The target is an AraC family transcriptional regulator from Escherichia coli.

Target sequence: MLQRMTINAILKYIEDNIESVRVDINKLVRYSGYSRRYLQLLFKKHMGKTLGEYIQLRRVTRAAVLLRLTKLSINSVSERLLYDSQQTFTREFKKHTGYTPLQYRKMVYGFFSKNNRL

Starting binder sequence: SEEEMKKKKKQLEFLLGILFDLDKIGKAFEEGNPVLKEEEIVKEEYEKVKKQAVESLEKVIEEMEELEQ

Predicted structure:
């Protein structure tokens, strides 16, 4: 279906840009050739989330990977993922994972707290 | 219960995202193109984290199966 082709292009754009450039919804709209409203409906239908919700989830997920794989400071992780501040990053990360970034980095066993705030 | 299952489904979604990112990083290693150039990801640490993510995923799936019987 044409809708699946468009969603795959959106997903590739997000993945290619999640770390190095703030994902620009306006550029994505222009690149896709669809209206913003249609893209949101298409994305919600196929992914069960709005475009913005998906981008936030992917940024938090990528942050989790960076916290476990690298020795980057918490501030460096927040800057790499283009959060406005370390404080904003910490709040958003805790909201999605149930842990602060520092707590998450120190976890010994897997990727979830027993509280399972996600 | 339904609440427990919803919680496990959210955990599953998060872990699938983690594994998607790890797969992308692993492919970059094979291609010789560093995805995280400044961080110097060590291949040994990558493999350790990947194993932990896979084990976490398997545990969540087992727990979901137990909830469904």
């Amino acid at each position: 279906m044409l809708q699946r082709m468009t969603i795959n292009a959106i997903l590739k754009y997000i993945e290619d840009n999640i770390e190095s450039v703030r994902v620009d919804i306006n550029k994505l709209v222009r690149y896709s050739g669809y209206s913003r409203r249609y893209l949101q409906l298409l994305f919600k239908k196929h992914m069960g989330k709005t475009l913005g919700e998906y981008i936030q989830l992917r940024r938090v997920t990528r942050a989790a990977v960076l916290l476990r794989l690298t020795k980057l400071s918490i501030n460096s992780v927040s800057e790499r993922l283009l959060y406005d501040s370390q404080q904003t990053f910490t709040r958003e990360f805790k909201k999605h994972t149930g842990y602060t970034p520092l707590q998450y980095r120190k976890m010994v066993y897997g990727f979830f707290s027993k509280n399972n705030r996600l | 219960s339904e609440e427990e299952m919803k919680k496990k489904k959210k955990q599953l979604e998060f872990l699938l995202g983690i594994l998607f990112d790890l797969d992308k990083i692993g492919k970059a290693f094979e291609e010789g193109n560093p995805v995280l150039k400044e961080e110097e990801i060590v291949k040994e640490e990558y493999e350790k984290v990947k194993k932990q993510a896979v084990e976490s995923l398997e545990k969540v799936i087992e727990e979901m199966e137990e909830l469904e019987q």

All structures and binding outcomes described here are computed, not measured.

## Mutant 1: E38R and I41T

This mutant ranks worse than the starting design, which serves as the reference. Binder E38 originally forms a salt bridge with target R80, and I41 rests against target L69. The mutant cannot be placed reliably on the target, so its contacts are unknown. Repulsion from R80 and a smaller nonpolar surface at position 41 are both plausible causes.

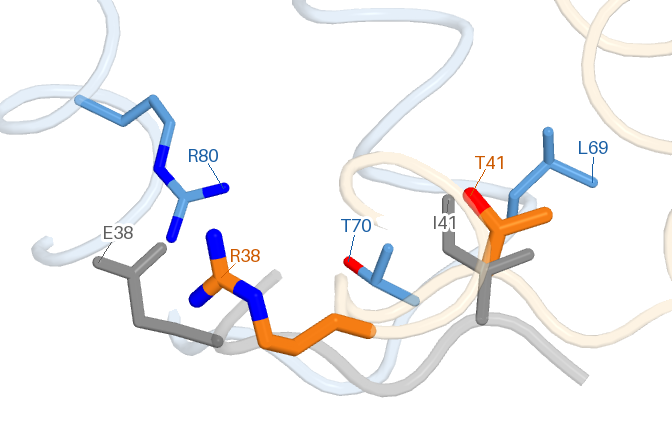
E38R and I41T near target L69, T70 and R80, with old side chains in gray, new ones in orange and target residues in blue. Throughout, dashed lines are the polar contacts of just the one model drawn; the text counts only contacts that most of the models share.

## Mutant 2: I18H and L36K

Predicted affinity is far lower. In the reference, binder I18 sits against target T61, V65 and F111, while L36 meets target L66. Again, no dependable model of the complex emerges. Both changes put polar groups at largely hydrophobic contacts, where shedding water is probably costly, but their effects cannot be separated.

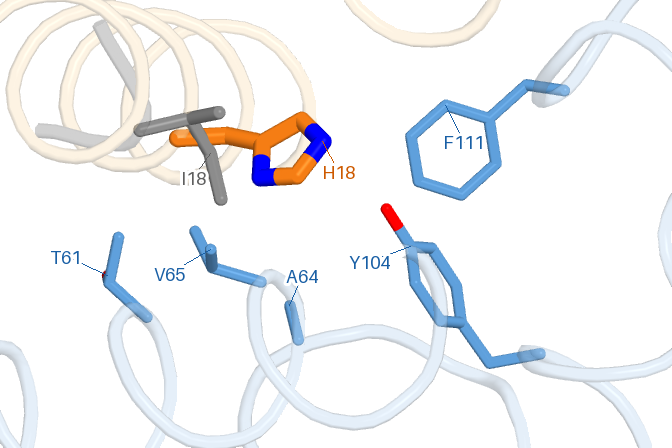
I18H beside target T61, A64, V65 and F111.

## Mutant 3: K8E, V35P and E45A

The ranking is essentially unchanged. Binder position 8 has no lasting contact with either side chain, and V35P removes only a glancing touch on target R80. A45 brushes target R68 and L69, where E45 brushed L69. Little seems to be at stake in these marginal contacts, and the starting design remains the reference.

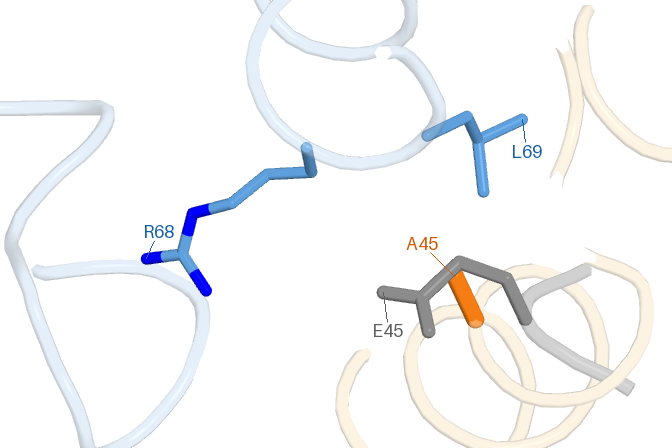
E45A near target R68 and L69.

## Mutant 4: K7E and I18V

The pair comes out ahead in the prediction and becomes the reference. Binder V18 keeps the contacts of isoleucine with target T61, V65 and F111, while K7E gives up a faint contact with target N115. Elsewhere, binder F14 reaches target V60, and binder E40 meets target T70 and forms a salt bridge with R80. The smaller valine may let the binder settle differently, although neither change is tested alone.

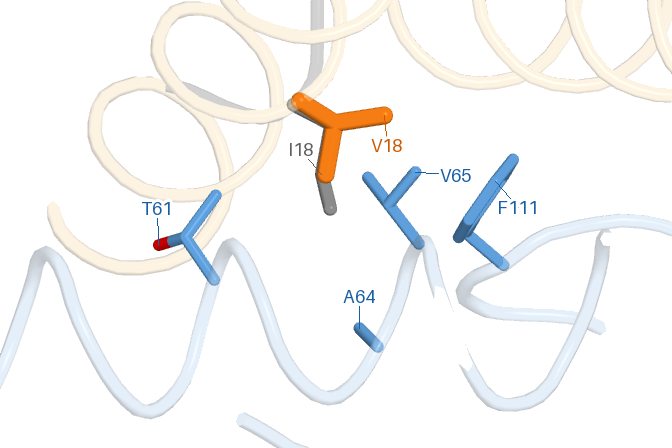
I18V among target T61, A64, V65 and F111.

## Mutant 5: G17L, I25V and E45R

The modelled interaction gets stronger, and all three changes are carried forward. G17, in the binder's first helix, only skims target R58 and T61, whereas leucine lies against both and against L57. V25 makes firmer contact with target L69 than I25 did. R45, in the third helix, lies along target L69 and K71 and hydrogen bonds to the T70 backbone, despite sharing the positive charge of K71.

Filling the space beside a glycine is an attractive explanation, since leucine buries nonpolar surface and also favors a helix. Any of the three changes could contribute, however.

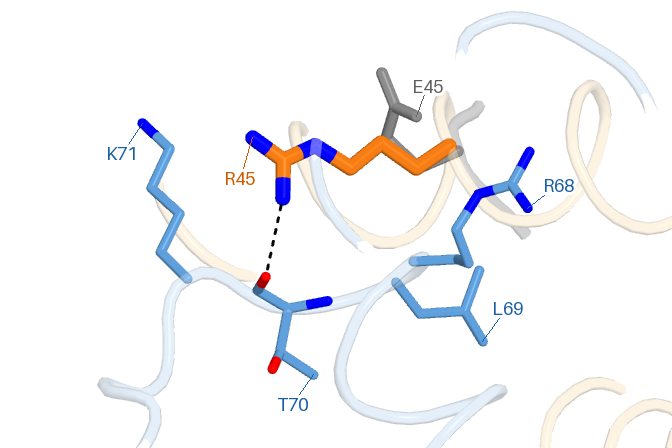
E45R alongside target R68, L69, T70 and K71.

## Mutant 6: Q11W, V18L and V25Y

This combination ranks worse than the reference. Binder W11 adds target T97 to the existing F112 contact, and L18 adds A64 and F112 to V65 and F111. Y25 extends beyond target L69 to R62, V65 and L66 and hydrogen bonds to target E19. Binder R45, meanwhile, loses its backbone hydrogen bond. A broader interface need not fit better, and these larger side chains may push the binder out of position.

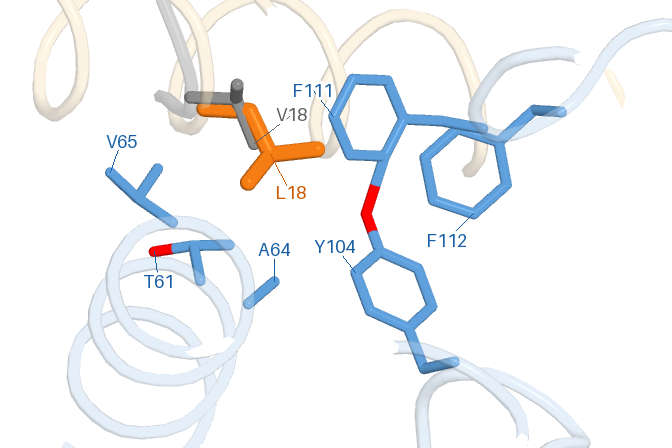
V18L near target A64, V65, F111 and F112.

## Mutant 7: L17F, D21E and R45M

Predicted affinity is lower. Binder F17 keeps the leucine's contacts and adds target Y54. E21 preserves the salt bridges of D21 with target R58 and R62 while reaching T61 and V65. M45 retains target L69 but loses K71 and cannot donate the hydrogen bond to T70. Binder V18 also leaves target V65, so the cost could lie in a displaced first helix, the missing arginine or both.

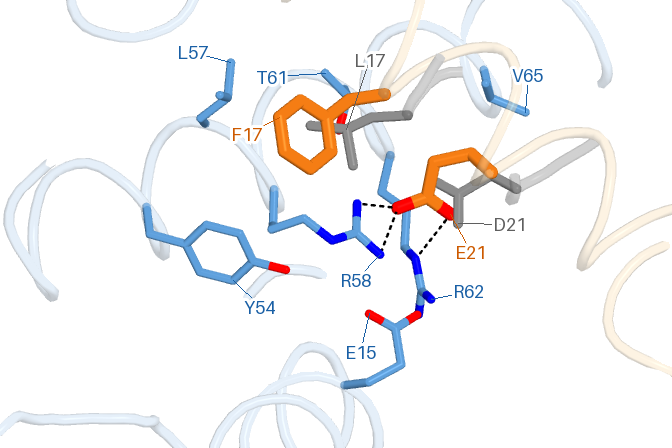
L17F and D21E facing target Y54, L57, R58, T61, R62 and V65.

## Mutant 8: S56A and V60E

The mutant falls behind in the prediction. Binder S56 only grazes target G110 and F111, and alanine makes no lasting contact. Binder position 60 stays off the target with either side chain. Elsewhere, binder Q11 loses target F112 and binder Y46 loses target L69. The direct contacts do not explain the result, which may reflect a shift in the binder's own helices.

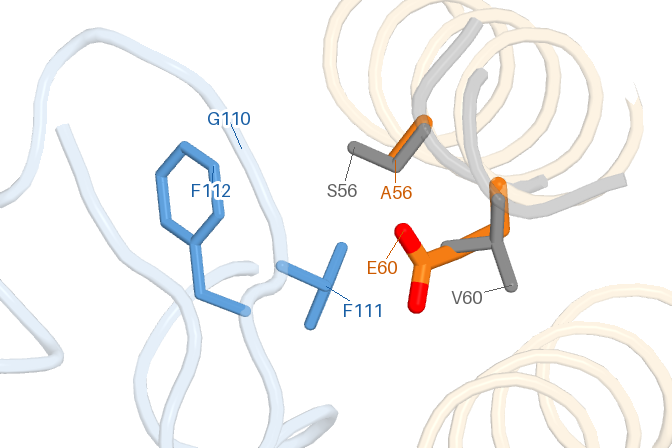
S56A and V60E with target G110, F111 and F112.

## Mutant 9: Q11W, V18F and D21M

The modelled interaction gets weaker. Binder W11 again adds target T97, and F18 spreads from target V65 and F111 onto A64 and R68. M21 lies against target R58, T61, R62 and V65, but a neutral side chain cannot keep the aspartate's salt bridges. Binder V25 also loses target L69. Lost charge pairing and excess bulk are both reasonable suspects.

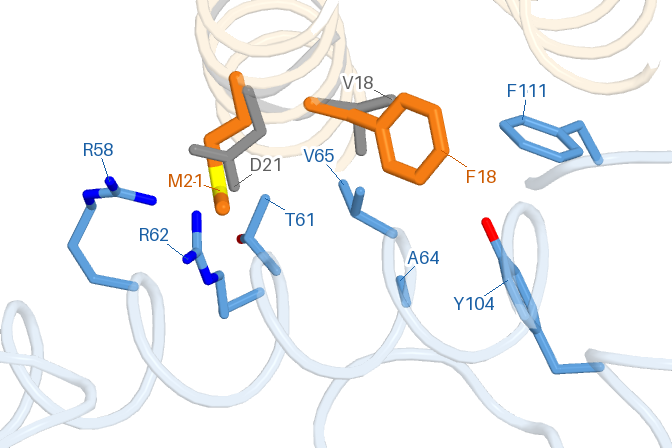
D21M and V18F against target R58, T61, R62, A64, V65 and F111.

## Mutant 10: E39L

This single change ranks better and joins the reference. Although E39, in the binder's second helix, touched target T70 and L72 in the starting design, it has no persistent contact by this stage. Leucine settles against target L72 and R80. Binder I41 now meets target L69 and T70, R45 switches its backbone hydrogen bond from target T70 to R68, and binder Y46 eases off L69.

The gain belongs to E39L. It probably arises because leucine covers another leucine and the hydrocarbon stem of an arginine, helping to seat the neighboring binder loop.

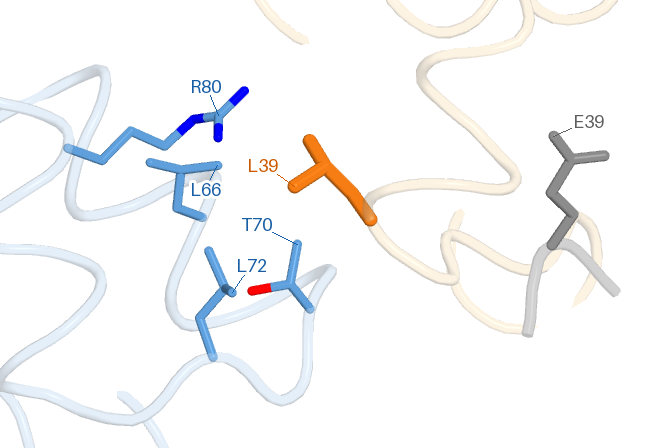
E39L near target L66, T70, L72 and R80, with the old binder laid onto the new pose.

## Mutant 11: V35I and Q52A

Predicted affinity stays about the same, so neither change is kept. Binder I35 gains a light touch on target R80. Q52A removes a hydrogen bond to target R68, leaving alanine just within reach of target Y109 and G110. That bond may be worth little, as is common when water can take its place.

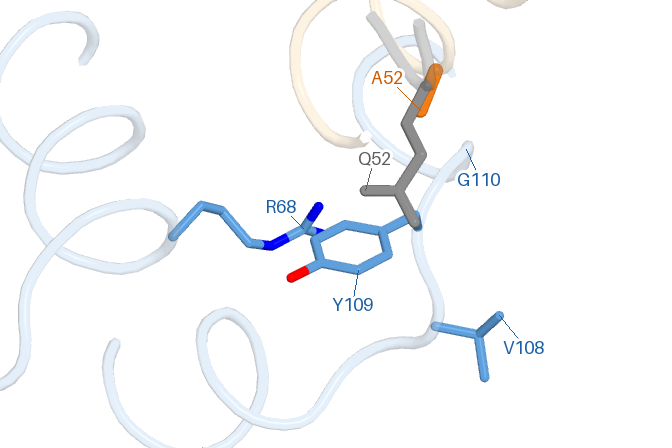
Q52A near target R68, Y109 and G110.

## Mutant 12: Q11F, K24N and I41N

The mutant comes out far behind in the prediction. Binder F11 meets target F112, as glutamine did. N24 loses the lysine's salt bridge with target E15, though it also escapes the nearby positive charges of R58 and R62. N41 loses the isoleucine's contacts with target L69 and T70. In addition, binder V18 moves from target V65 to T61, and the R45 hydrogen bond shifts to L69. Losing support at both 24 and 41 could account for the large drop, but Q11F cannot be excluded.

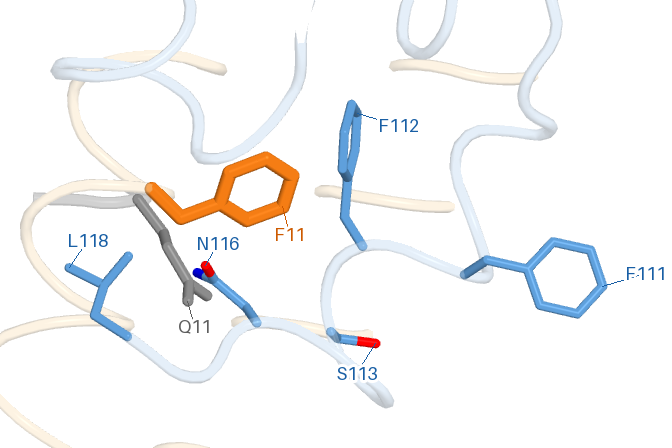
Q11F near target F111, F112 and L118.

## Mutant 13: Y46W, Q52A and E62R

The prediction shows no real difference, and the reference stands. Binder W46 makes fuller contact with target L69 than tyrosine does, A52 again gives up the bond to target R68, and binder position 62 remains away from the interface. The changes may each matter little, or a gain at 46 may offset a loss elsewhere.

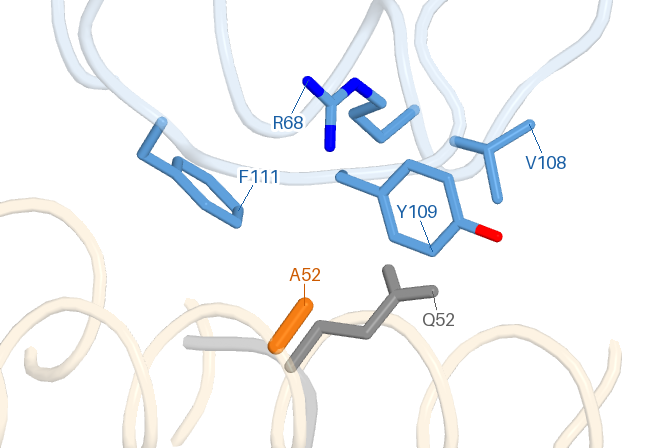
Q52A with target R68, Y109 and F111.

## Mutant 14: K59R

This mutant ranks level with the reference and is not retained. Neither lysine nor arginine at binder position 59 holds a contact with the target. The exchange preserves charge and leaves the interface with nothing new.

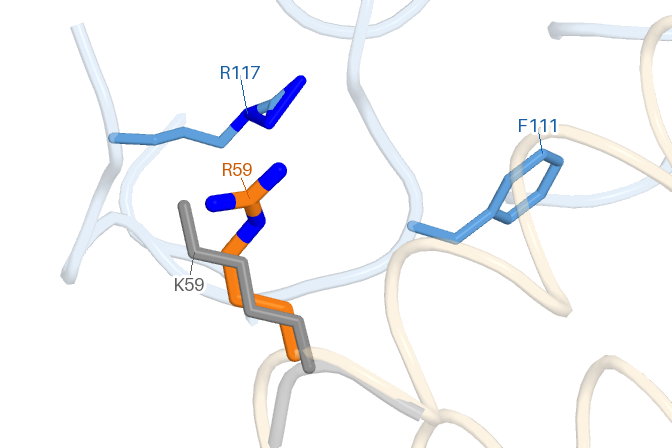
K59R in the vicinity of target F111 and R117.

## Mutant 15: L12R and Q52A

The modelled interaction is about as strong as before, and both changes are set aside. Binder position 12 does not engage the target with either residue. A52 trades the hydrogen bond with target R68 for a slight touch on F111. With Q52A now tolerated in three different combinations, that bond appears dispensable.

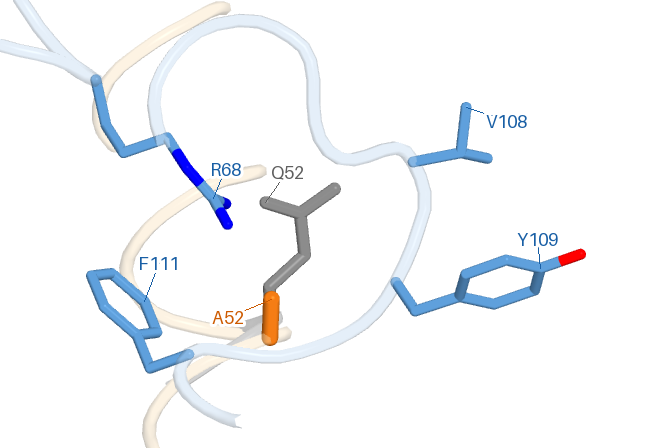
Q52A beside target R68, V108 and F111.

## Mutant 16: E40G and K50Y

Predicted affinity hardly moves, leaving the reference in place. Binder E40 no longer has the salt bridge seen in mutant 4 and only skirts target L69 and K71, so glycine sacrifices little. Position 50 stays clear of the target, while binder Y46 regains target L69 without evident benefit.

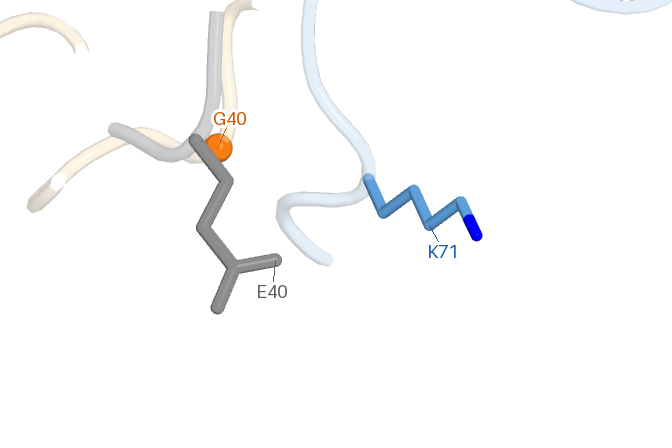
E40G next to target K71.

## Mutant 17: I61L

The mutant comes out even in the prediction and is not adopted. Binder position 61 lies outside the interface before and after the change. The hydrogen bond from binder R45 to the target R68 backbone disappears, which suggests that this particular bond is not essential.

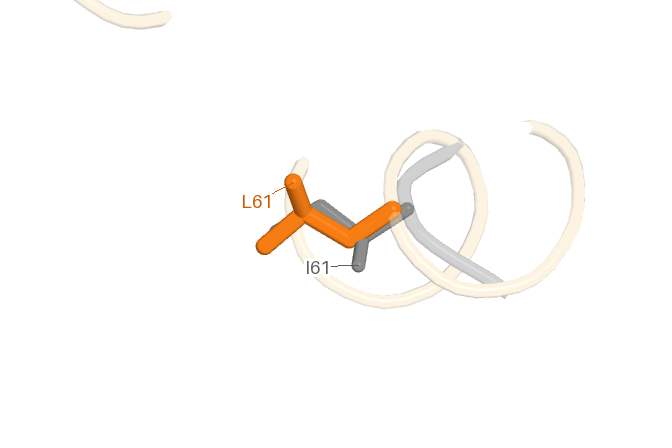
I61L, with no target residue close enough to be drawn.

## Mutant 18: L17R

This change ranks worse. Binder R17 keeps the leucine's contacts with target L57 and T61 and adds a hydrogen bond to T61, but it loses R58. Binder E13 also slips off target L57, while V18 gains T61. A likely reason is that arginine brings a positive charge near target R58 and covers this patch less well than leucine.

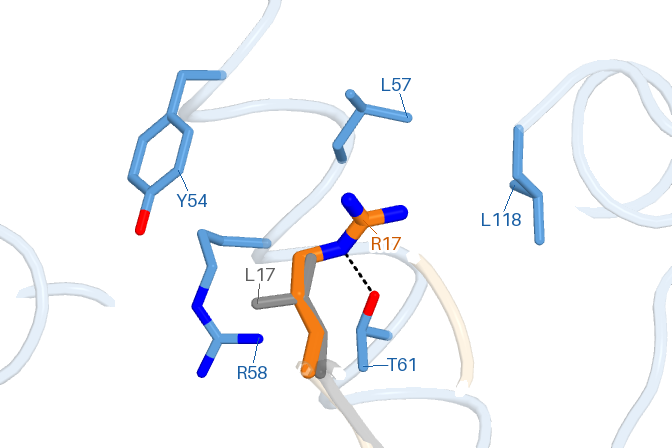
L17R near target Y54, L57, R58 and T61.

## The final design

Mutant 10 is the best overall and ranks far better than the start, with a confidently predicted interface. It carries K7E, G17L, I18V, I25V, E39L and E45R.

Final binder sequence: SEEEMKEKKKQLEFLLLVLFDLDKVGKAFEEGNPVLKELEIVKERYEKVKKQAVESLEKVIEEMEELEQ

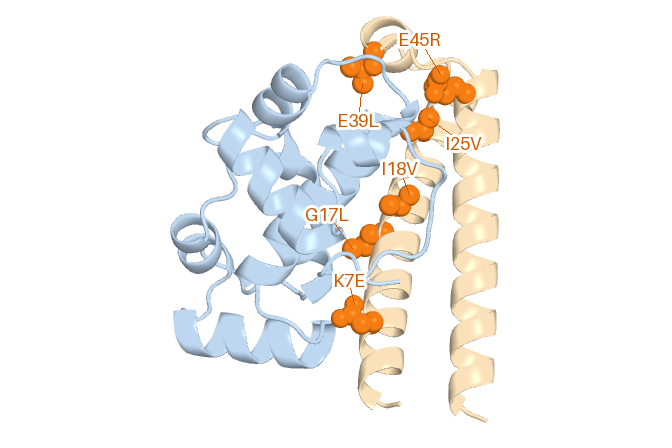
The final complex, with the target in pale blue, the binder in pale orange and side chains that differ from the start as orange spheres.

The predictions favor hydrophobic side chains of moderate size along the target helix running from L57 to L69. Binder F14, L17 and V18 cover target L57, T61, A64 and V65, while binder L22, V25, I41 and V49 gather around target L69. Binder L39 extends this surface to target L72 and R80. Single changes support leucine at 39 over glutamate and leucine at 17 over arginine. The other preferences rest on combined changes or modelled contacts.

Charged residues border this surface. Binder E13 pairs with target K49, D21 with R58 and R62, and K24 with E15, while R45 lies along L69 and reaches the target backbone. The predictions favor keeping these residues, whereas Q52 appears replaceable.

Mutants fare worse when they carry aromatic residues at binder positions 11, 17, 18 or 25, leucine at 18, polar residues at 18, 36 or 41, or changes that remove the charge at 21, 24 or 45. What the predictions favor for this target is a close nonpolar fit with complementary charges at its edges, and extra bulk is no substitute for either.